Antibody Fv variants against a ParE-like toxin

The target was a bacterial protein containing a ParE-like toxin domain, from a type II toxin-antitoxin system. Its sequence was: MALKILSTPTFNRVVKKMPARDKKVVDQVVMEITAAPAIGKEKKGDLAGVFVFKFKINKQETLLAYRLLPDKRKPQEVVLLNIGSHENFYTIMKR

The site combined a helical face, a lysine-rich strand and neighboring loops. The binder was an antibody Fv, starting from: VH: EVQLVQSGAEVKKPGASVKVSCKASGYTFRIFDMHWVRQAPGQGLEWIGYIQPKYGMTTYRRKFQGRVTMTADTSTSTVYMELSSLRSEDTAVYYCARLVVDGNRLDYWGQGTLVTVSS VL: DVQVTQSPSSLSASVGDRVTITCRSSQSIKDDDGDDILSWYLHKPGKAPQLLIYEASTRASGVPDRFSGSGSGTDFTLTISSLQPEDFATYYCQQSKSEPYTFGQGTKVEIK

Backbone model:
């Protein structure tokens, strides 16, 4: 059963501003996450339950944050929370 | 299931070139860098370099610069490594391996391709 | 370039033994997030290398609990708590913080 993909306004705003070639990379990353949801690193503390997957757009390391619902062991949905470079990525997520 | 399947063993003379293929399946080929690592007989693992399949961008270890060329064909999900001006020291098993940026880890490896360079 | 040096180069052990292998890098391999970018691989002749540990202490998927990694900065350790017959192999550490990525010289674990 394919995972349902949901996204936040924060995620959507960042992706909307990307060039088309970068949006395509993001789409491919989202497809990989839905096929293998455990590939991201589960965060701790204030971000408990958030997974972060790192990848590259051109040579720039890029992070995508997501949640697995209802349960990380048997997820039915992937909620895309944020995407961006390292600078302020985690600070914004903690707010 | 992630798989990396490499081309078969090669026997070459000094001065020739070899082109090893690595066909990927079971994952989104374009979003993971492909690395190449070799092991000469009786030696440890040696990193050669990598290619970013989406962009064709490459980085090579300095000792291989000028002799190695990596290319990718996204339509066949295949990476190629060509090593030229072969020497006996290039006799080794050559591996392709997928890199995951988190931890910069090589999580899946090809079965290896033996390249033998002999007079 | 960052050099990594393993110790010992080889060891003999029996099934059930606790085995410890050390890896030292020539400089810190922590990234900007504070993670140690050190991996451990198992390699048997005729087979592909297998990832065991990444980020110094994180076990890769499917790797048994008897494998653990520790250390930080420049000094790292792989521990096999109770050696099994399938664990006789050569083990490599690798730093991948800085290009070129470099492997230790390997540690051969042999049956006694």
């Amino acid at each position: 059963m394919a995972l349902k993909i949901l996204s936040t306004p924060t995620f959507n705003r960042v992706v909307k501003k990307m060039p088309a070639r970068d949006k395509k990379v993001v789409d491919q990353v989202v497809m990989e996450i839905t096929a293998a949801p455990a590939i991201g690193k589960e965060k701790k503390g204030d971000l408990a339950g958030v997974f972060v997957f790192k990848f590259k757009i051109n040579k720039q390391e890029t992070l995508l944050a997501y949640r697995l619902l209802p349960d990380k062991r048997k997820p039915q949905e992937v909620v895309l929370l944020n995407i961006g470079s390292h600078e302020n990525f985690y600070t914004i997520m903690k707010r | 299931e992630v798989q990396l399947v490499q081309s078969g063993a090669e026997v070459k003379k000094p001065g020739a070139s070899v082109k090893v293929s690595c066909k990927a399946s079971g994952y989104t080929f374009r979003i993971f860098d492909m690395h190449w690592v070799r092991q000469a007989p009786g030696q440890g693992l040696e990193w050669i370099g990598y290619i970013q399949p989406k962009y064709g961008m490459t980085t090579y270890r300095r000792k291989f610069q000028g002799r190695v060329t990596m290319t990718a064909d996204t339509s066949t999900s295949t990476v190629y490594m060509e090593l030229s001006s072969l020497r006996s020291e290039d006799t080794a098993v050559y591996y392709c391996a997928r890199l995951v940026v988190d931890g910069n880890r090589l999580d899946y490896w090809g079965q290896g391709t033996l390249v033998t360079v002999s007079s | 370039d960052v050099q990594v040096t393993q110790s010992p180069s080889s060891l003999s052990a029996s099934v059930g033994d606790r085995v410890t292998i050390t890896c030292r890098s020539s400089q810190s391999i922590k990234d900007d997030d504070g993670d140690d970018i050190l991996s451990w691989y198992l390699h048997k002749p005729g087979k592909a290398p297998q990832l065991l540990i990444y980020e110094a202490s994180t076990r890769a998927s499917g790797v048994p609990d008897r494998f653990s990694g520790s250390g930080s900065g420049t000094d790292f350790t792989l521990t096999i708590s109770s050696l099994q017959p399938e664990d006789f192999a050569t083990y490599y550490c690798q730093q991948s913080k800085s290009e070129p990525y470099t492997f230790g010289q390997g540690t051969k674990v042999e049956i006694k």

On the target, the helical face ran from R21 to E32 and the strand from F53 to I57, while the loops supplied K41, N58, K59 and H86. Binder residues carry H: or L: for the heavy or light chain, and target residues have no prefix. Numbering is sequential along each chain and follows no antibody scheme. All structures and binding changes here were predicted by computation, not observed in experiments. Each design was built on the best so far, the incumbent, and compared with it.

The first design, H:Y27F/H:Y55L, gave a predicted loss. It removed a hydroxyl from CDR-H1 and exchanged an aromatic ring in CDR-H2 for a branched aliphatic side chain. Neither it nor the starting Fv could be placed reliably on the target, so no particular contact could account for the loss.

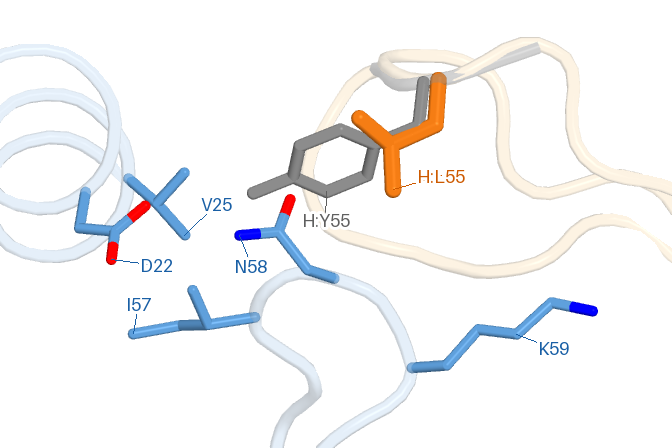
H:Y55L is shown with the old side chain in gray, the new one in orange and target residues D22, V25, I57, N58 and K59 in blue. In every panel, a dashed line is a polar contact in that particular model; the description keeps to bonds found in a majority of the models.

With H:Q52Y alone, predicted binding was weaker. A flexible amide in CDR-H2 became a bulkier phenol, but the binding geometry remained uncertain and offered no structural explanation.

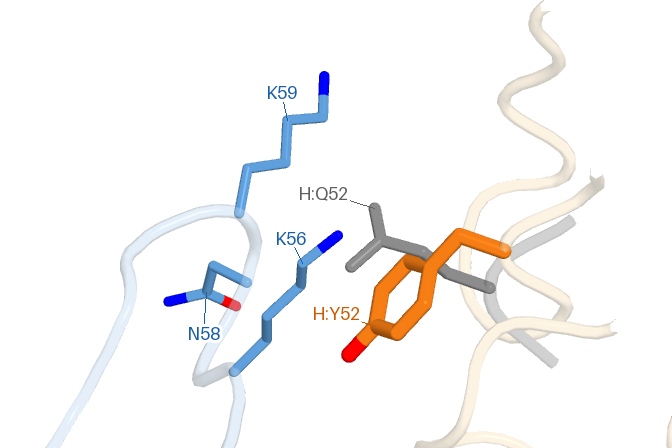
H:Q52Y is shown with target residues K56, N58 and K59.

H:Y27E/H:T28E was disfavored by the calculation. It put adjacent carboxylates into CDR-H1 at the expense of an aromatic ring and a small polar group. There was no trustworthy pose to interpret, though added negative charge here was evidently not enough, even against a lysine-rich target.

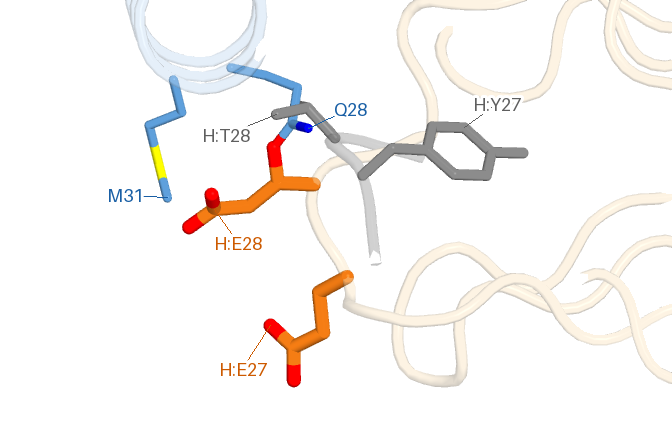
H:Y27E/H:T28E is shown with target Q28 and M31, the old binder overlaid on the new pose.

For H:Y55R/L:D31R, the predicted effect was negative. This pair moved the charge the other way, adding arginines to CDR-H2 and CDR-L1, and it too left the Fv without a well-defined position.

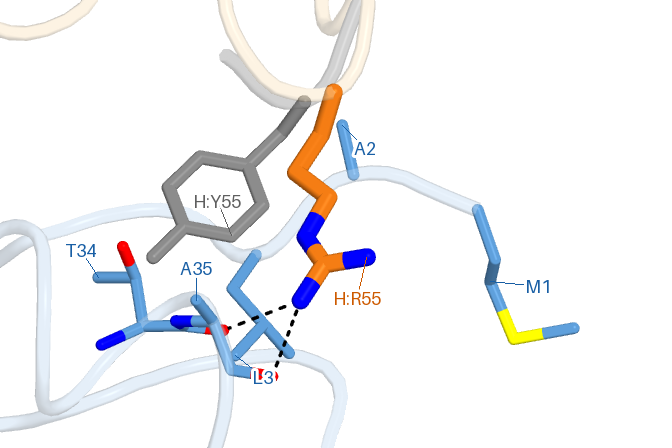
H:Y55R is shown with target M1, A2, L3, T34 and A35, the old binder overlaid on the new pose.

H:I31Y/H:Y55Q reduced predicted binding. CDR-H1 gained an aromatic ring while CDR-H2 lost one, but the docking was too uncertain to say what either did. The starting Fv remained the incumbent.

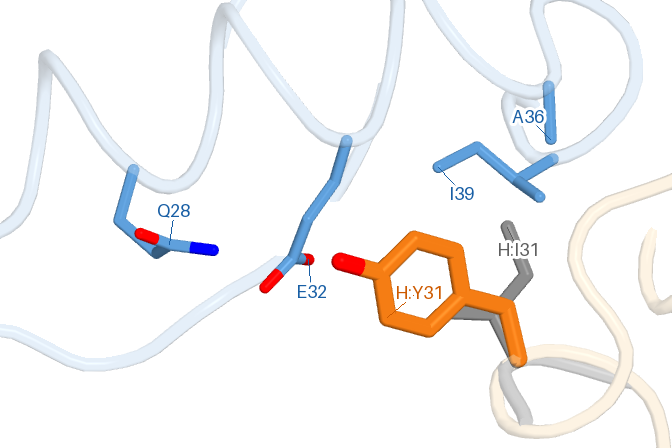
H:I31Y is shown with target Q28, E32, A36 and I39, the old binder overlaid on the new pose.

H:V101L/L:D32R produced a large predicted gain. The Fv now took up a defined pose, in which H:L101 of CDR-H3 lay against the strand at K54, F55 and K56, and L:R32 of CDR-L1 rested on H86. Leucine reaches farther than valine and may have fitted better against the nonpolar stems of the lysines, while arginine offers a long chain and a flat end that can lie against a histidine ring. Their contributions could not be separated, and both mutations were carried forward in the new incumbent.

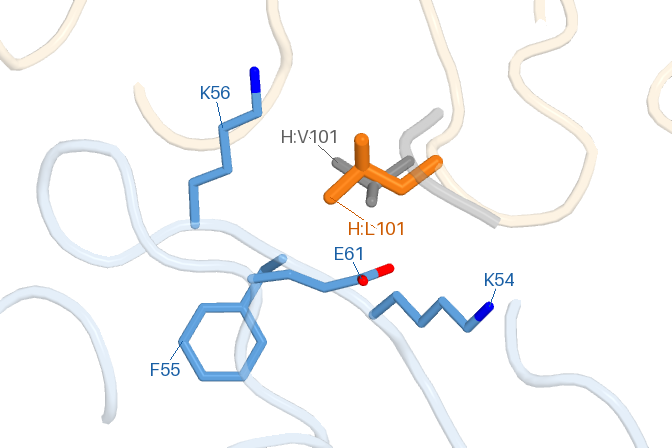
H:V101L is shown with target residues K54, F55, K56 and E61.

Predicted binding was much weaker with H:F32N/L:D35W. In the incumbent, H:F32 of CDR-H1 packed against E32 and F53, and L:D35 of CDR-L1 formed a salt bridge with K41. After the mutations, the complex no longer had a reliable geometry. Removing both an aromatic packing surface and a complementary charge probably left too little to hold the orientation.

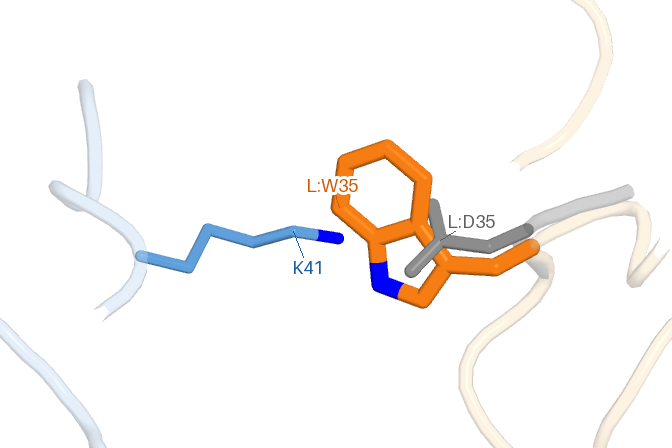
L:D35W is shown with target residue K41.

H:F32N/H:Y55T also brought a large predicted loss. H:Y55 had leaned on N58 and hydrogen-bonded to its backbone, while H:F32 had spanned E32 and F53. Neither smaller replacement kept a consistent hold on the target, and the hydrogen bond from H:Q52 to the N58 backbone disappeared as well. Short polar groups apparently could not fill the space left by the rings.

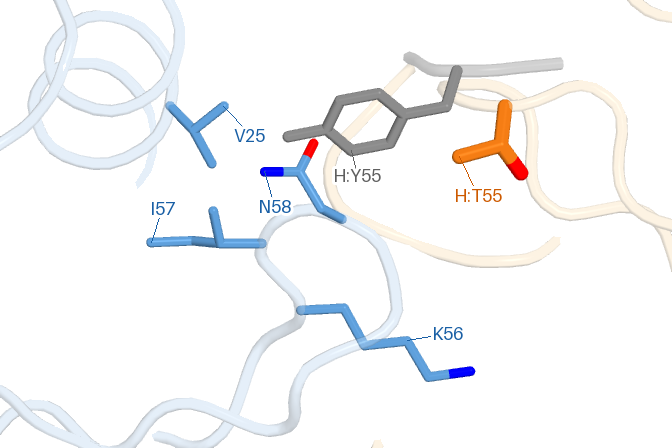
H:Y55T is shown with target residues V25, K56, I57 and N58.

H:Q52Y/L:E55Y was strongly disfavored by the calculation. H:Y52 traded the glutamine's hydrogen bond to the N58 backbone for one to the K56 backbone, and packed against that lysine. In CDR-L2, L:Y55 still touched K41 but could not replace the glutamate's salt bridge. Elsewhere, L:D31 gained a salt bridge with K54, while H:R30 lost its packing on Q28 and H:I31 its packing on E32. The new strand contacts seemed poor compensation for the lost charge pairing and the looser fit on the helix.

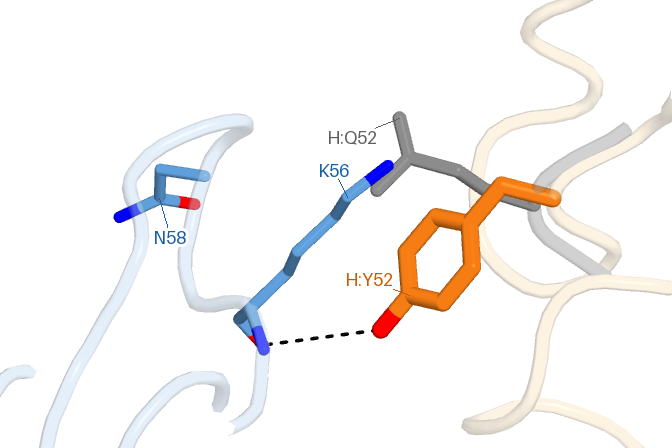
H:Q52Y is shown with target residues K56 and N58.

With H:Y55T/L:R32H, predicted binding was reduced. Histidine kept the contact with H86 that arginine had made, but H:T55 again failed to engage the target, and H:Q52 again let go of the N58 backbone. H:F32 picked up I39, and H:D102 gained a hydrogen bond to the K54 backbone. The loss of grip around N58 was a plausible cause, although the light-chain mutation could have contributed.

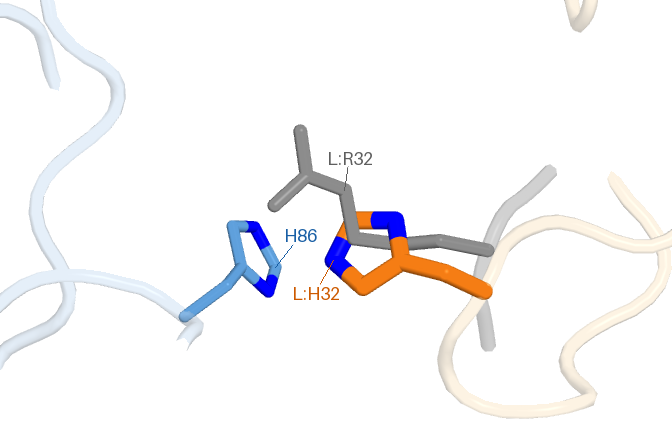
L:R32H is shown with target residue H86.

The predicted effect of H:R30K/L:D33S was negative. L:D33 had formed a salt bridge with K54 and had both packed against and hydrogen-bonded to H86, whereas serine only grazed that histidine. H:R30 had rested on Q28, despite the nearby positive charge of K24, and lysine scarcely reached Q28. The contact of L:R32 with H86 and the bond from H:Q52 to N58 also went. Serine presumably lacked the charge and reach to link the strand to the H86 loop.

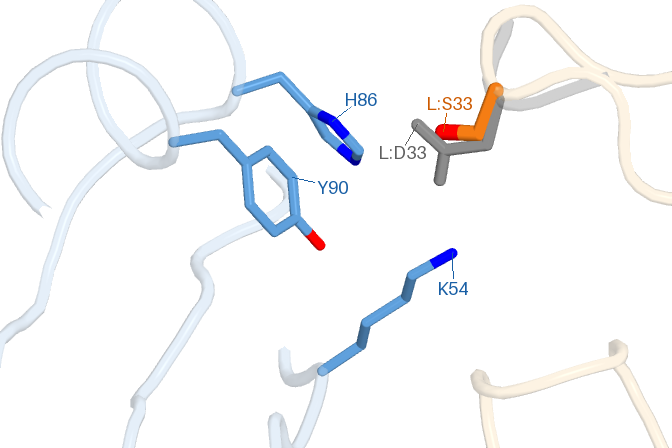
L:D33S is shown with target residues K54, H86 and Y90.

H:Q52Y, now tried alone on the incumbent carrying H:V101L/L:D32R, gave a predicted loss. The tyrosine lay against K56 and gave up the hydrogen bond to the N58 backbone. H:F32 gained contact with I39, and H:D102 with F53 and the K54 backbone, but H:R30 and H:I31 again lost their packing on Q28 and E32, respectively. Since the single mutation reproduced that pattern, the ring may have been accommodated at the expense of CDR-H1's seat on the helix.

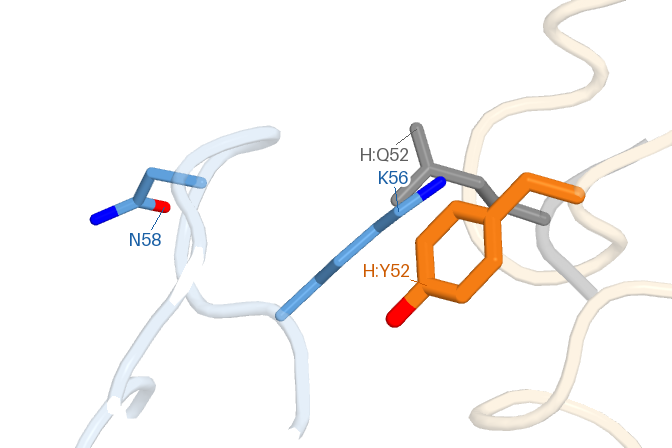
H:Q52Y is shown beside K56 and N58 of the target.

H:T28V/H:M57D improved predicted binding. In CDR-H1, H:T28 had touched Q28 and hydrogen-bonded to E32 through both its side chain and its backbone. Valine gave up the hydroxyl but kept the backbone bond, and packed more broadly across Q28, M31 and E32. In CDR-H2, aspartate preserved the methionine's contact with K59 and added a salt bridge to it. Better nonpolar coverage of the helix, better charge pairing or both could explain the gain, which came despite the loss of the H:Q52 bond to N58. This design became the incumbent.

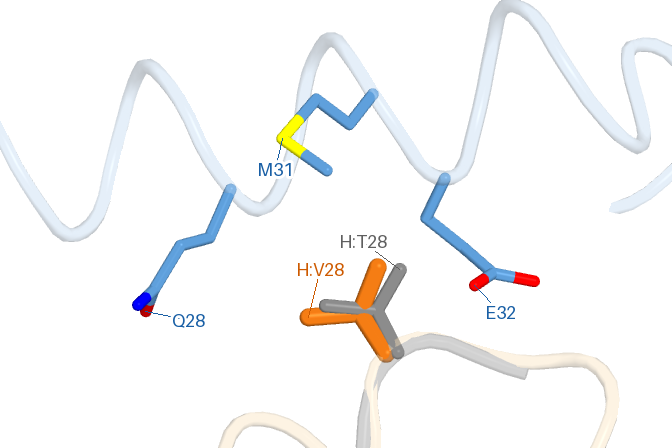
H:T28V is shown with target residues Q28, M31 and E32.

H:L101V/L:E55R made predicted binding weaker. Valine still touched K54 and K56 and picked up E61, but it lost the leucine's contact with F55. L:R55 stayed against K41, placing a positive charge where glutamate had made a salt bridge. Repulsion and poorer strand packing were both reasonable explanations, and this pair did not distinguish between them.

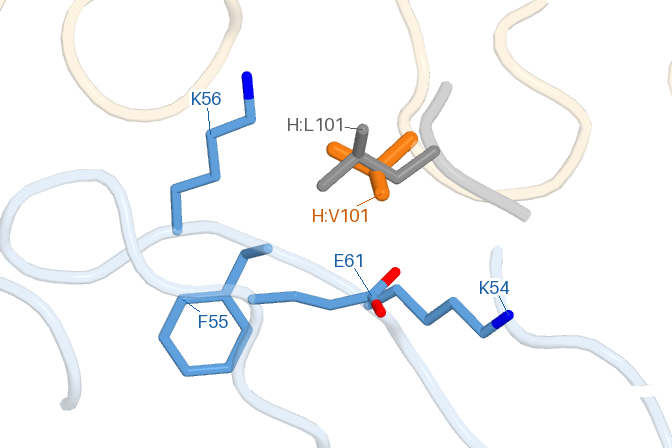
H:L101V is shown with target residues K54, F55, K56 and E61.

With the single mutation H:K54A, predicted binding was much stronger. This CDR-H2 lysine had packed against V25, which alanine only brushed. The new contacts appeared in CDR-H1, where H:R30 added packing on K24 and a hydrogen bond to Q28, and H:I31 reached F53. Meanwhile H:Y55 lost its bond to the N58 backbone, H:D57 its salt bridge with K59, and L:E55 its packing on K41, though not its salt bridge. This exchange did not readily explain so large a gain. Removing a long, positive side chain from beside a hydrophobic residue on a basic surface may have let the heavy chain settle more comfortably. The mutation was carried forward.

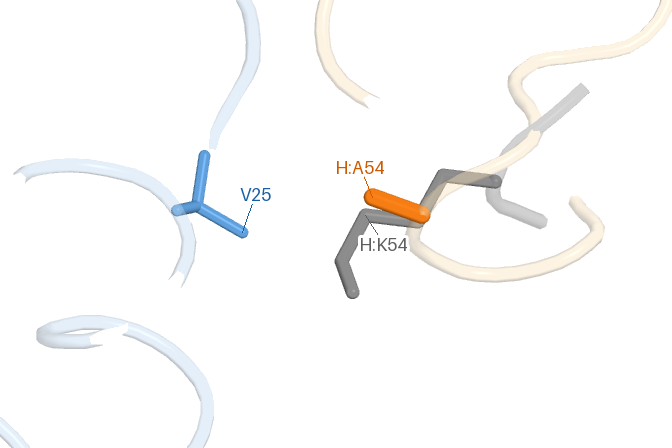
H:K54A is shown with target residue V25.

H:Q52W/L:R32T led to a large predicted loss. H:Q52 had been making only glancing contact with K56, and tryptophan packed against both K56 and K59, while L:T32 lost the arginine's hold on H86. Packing also disappeared between H:R30 and K24, H:I31 and F53, and H:D33 and K56. As with tyrosine, a large ring in place of H:Q52 seemed to disturb CDR-H1, though the missing H86 contact may have mattered too.

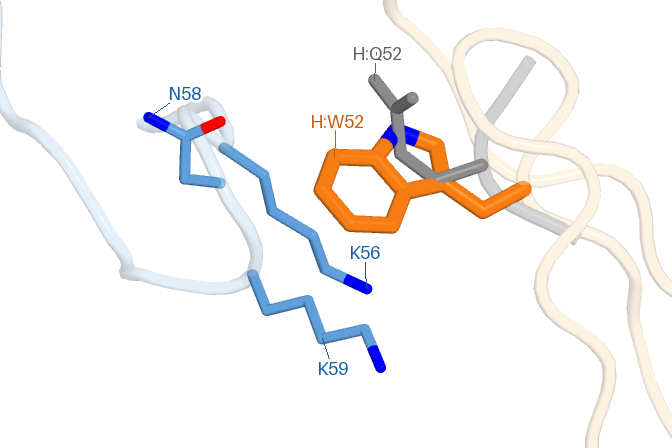
H:Q52W is shown with target residues K56, N58 and K59.

The highest-ranked design in the series was therefore H:T28V/H:K54A/H:M57D/H:V101L/L:D32R. It had a confidently modelled interface and much stronger predicted binding than the starting Fv. Its sequence was: VH: EVQLVQSGAEVKKPGASVKVSCKASGYVFRIFDMHWVRQAPGQGLEWIGYIQPAYGDTTYRRKFQGRVTMTADTSTSTVYMELSSLRSEDTAVYYCARLVLDGNRLDYWGQGTLVTVSS VL: DVQVTQSPSSLSASVGDRVTITCRSSQSIKDRDGDDILSWYLHKPGKAPQLLIYEASTRASGVPDRFSGSGSGTDFTLTISSLQPEDFATYYCQQSKSEPYTFGQGTKVEIK

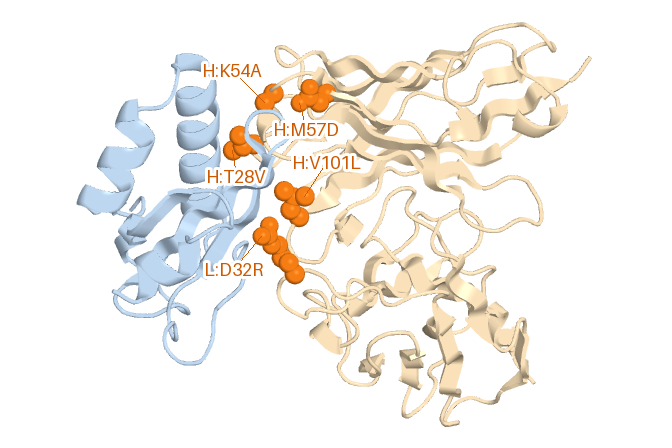
The whole final complex is shown with the target in pale blue, the binder in pale orange and the side chains that differ from the start as orange spheres.

Taken together, the predictions favored a binder that covered the helix and strand with nonpolar side chains and met the target's lysines with acids. On the helix, that meant a compact hydrophobic H:V28 against Q28, M31 and E32, with H:I31 and the aromatic H:F32 bridging to F53 and the long H:R30 hydrogen-bonding to Q28. In CDR-H2, the small H:A54 was the only favorable mutation tested alone. Beside it, H:Y55 covered R21, V25, I57 and N58 and hydrogen-bonded to D22. The best design also placed the aliphatic H:L101 along K54 to K56, and the extended L:R32 against H86.

Around that packing, the favored arrangement was largely acidic. L:D35 and L:E55 paired with K41, L:D33 with K54, and H:D33 with K56, which also hydrogen-bonded to H:Y50. H:D57 and H:D102 lay against K59 and K41, respectively, without salt bridges in the final model.

The calculation argued most directly against a lysine in place of H:A54 and a bulky aromatic in place of H:Q52, even though such rings made contacts of their own. On the less certain evidence of paired mutations, it also disfavored replacing the rings of H:F32 and H:Y55, shortening H:L101 or L:R32, and neutralizing or reversing the light-chain acids facing K41 and K54.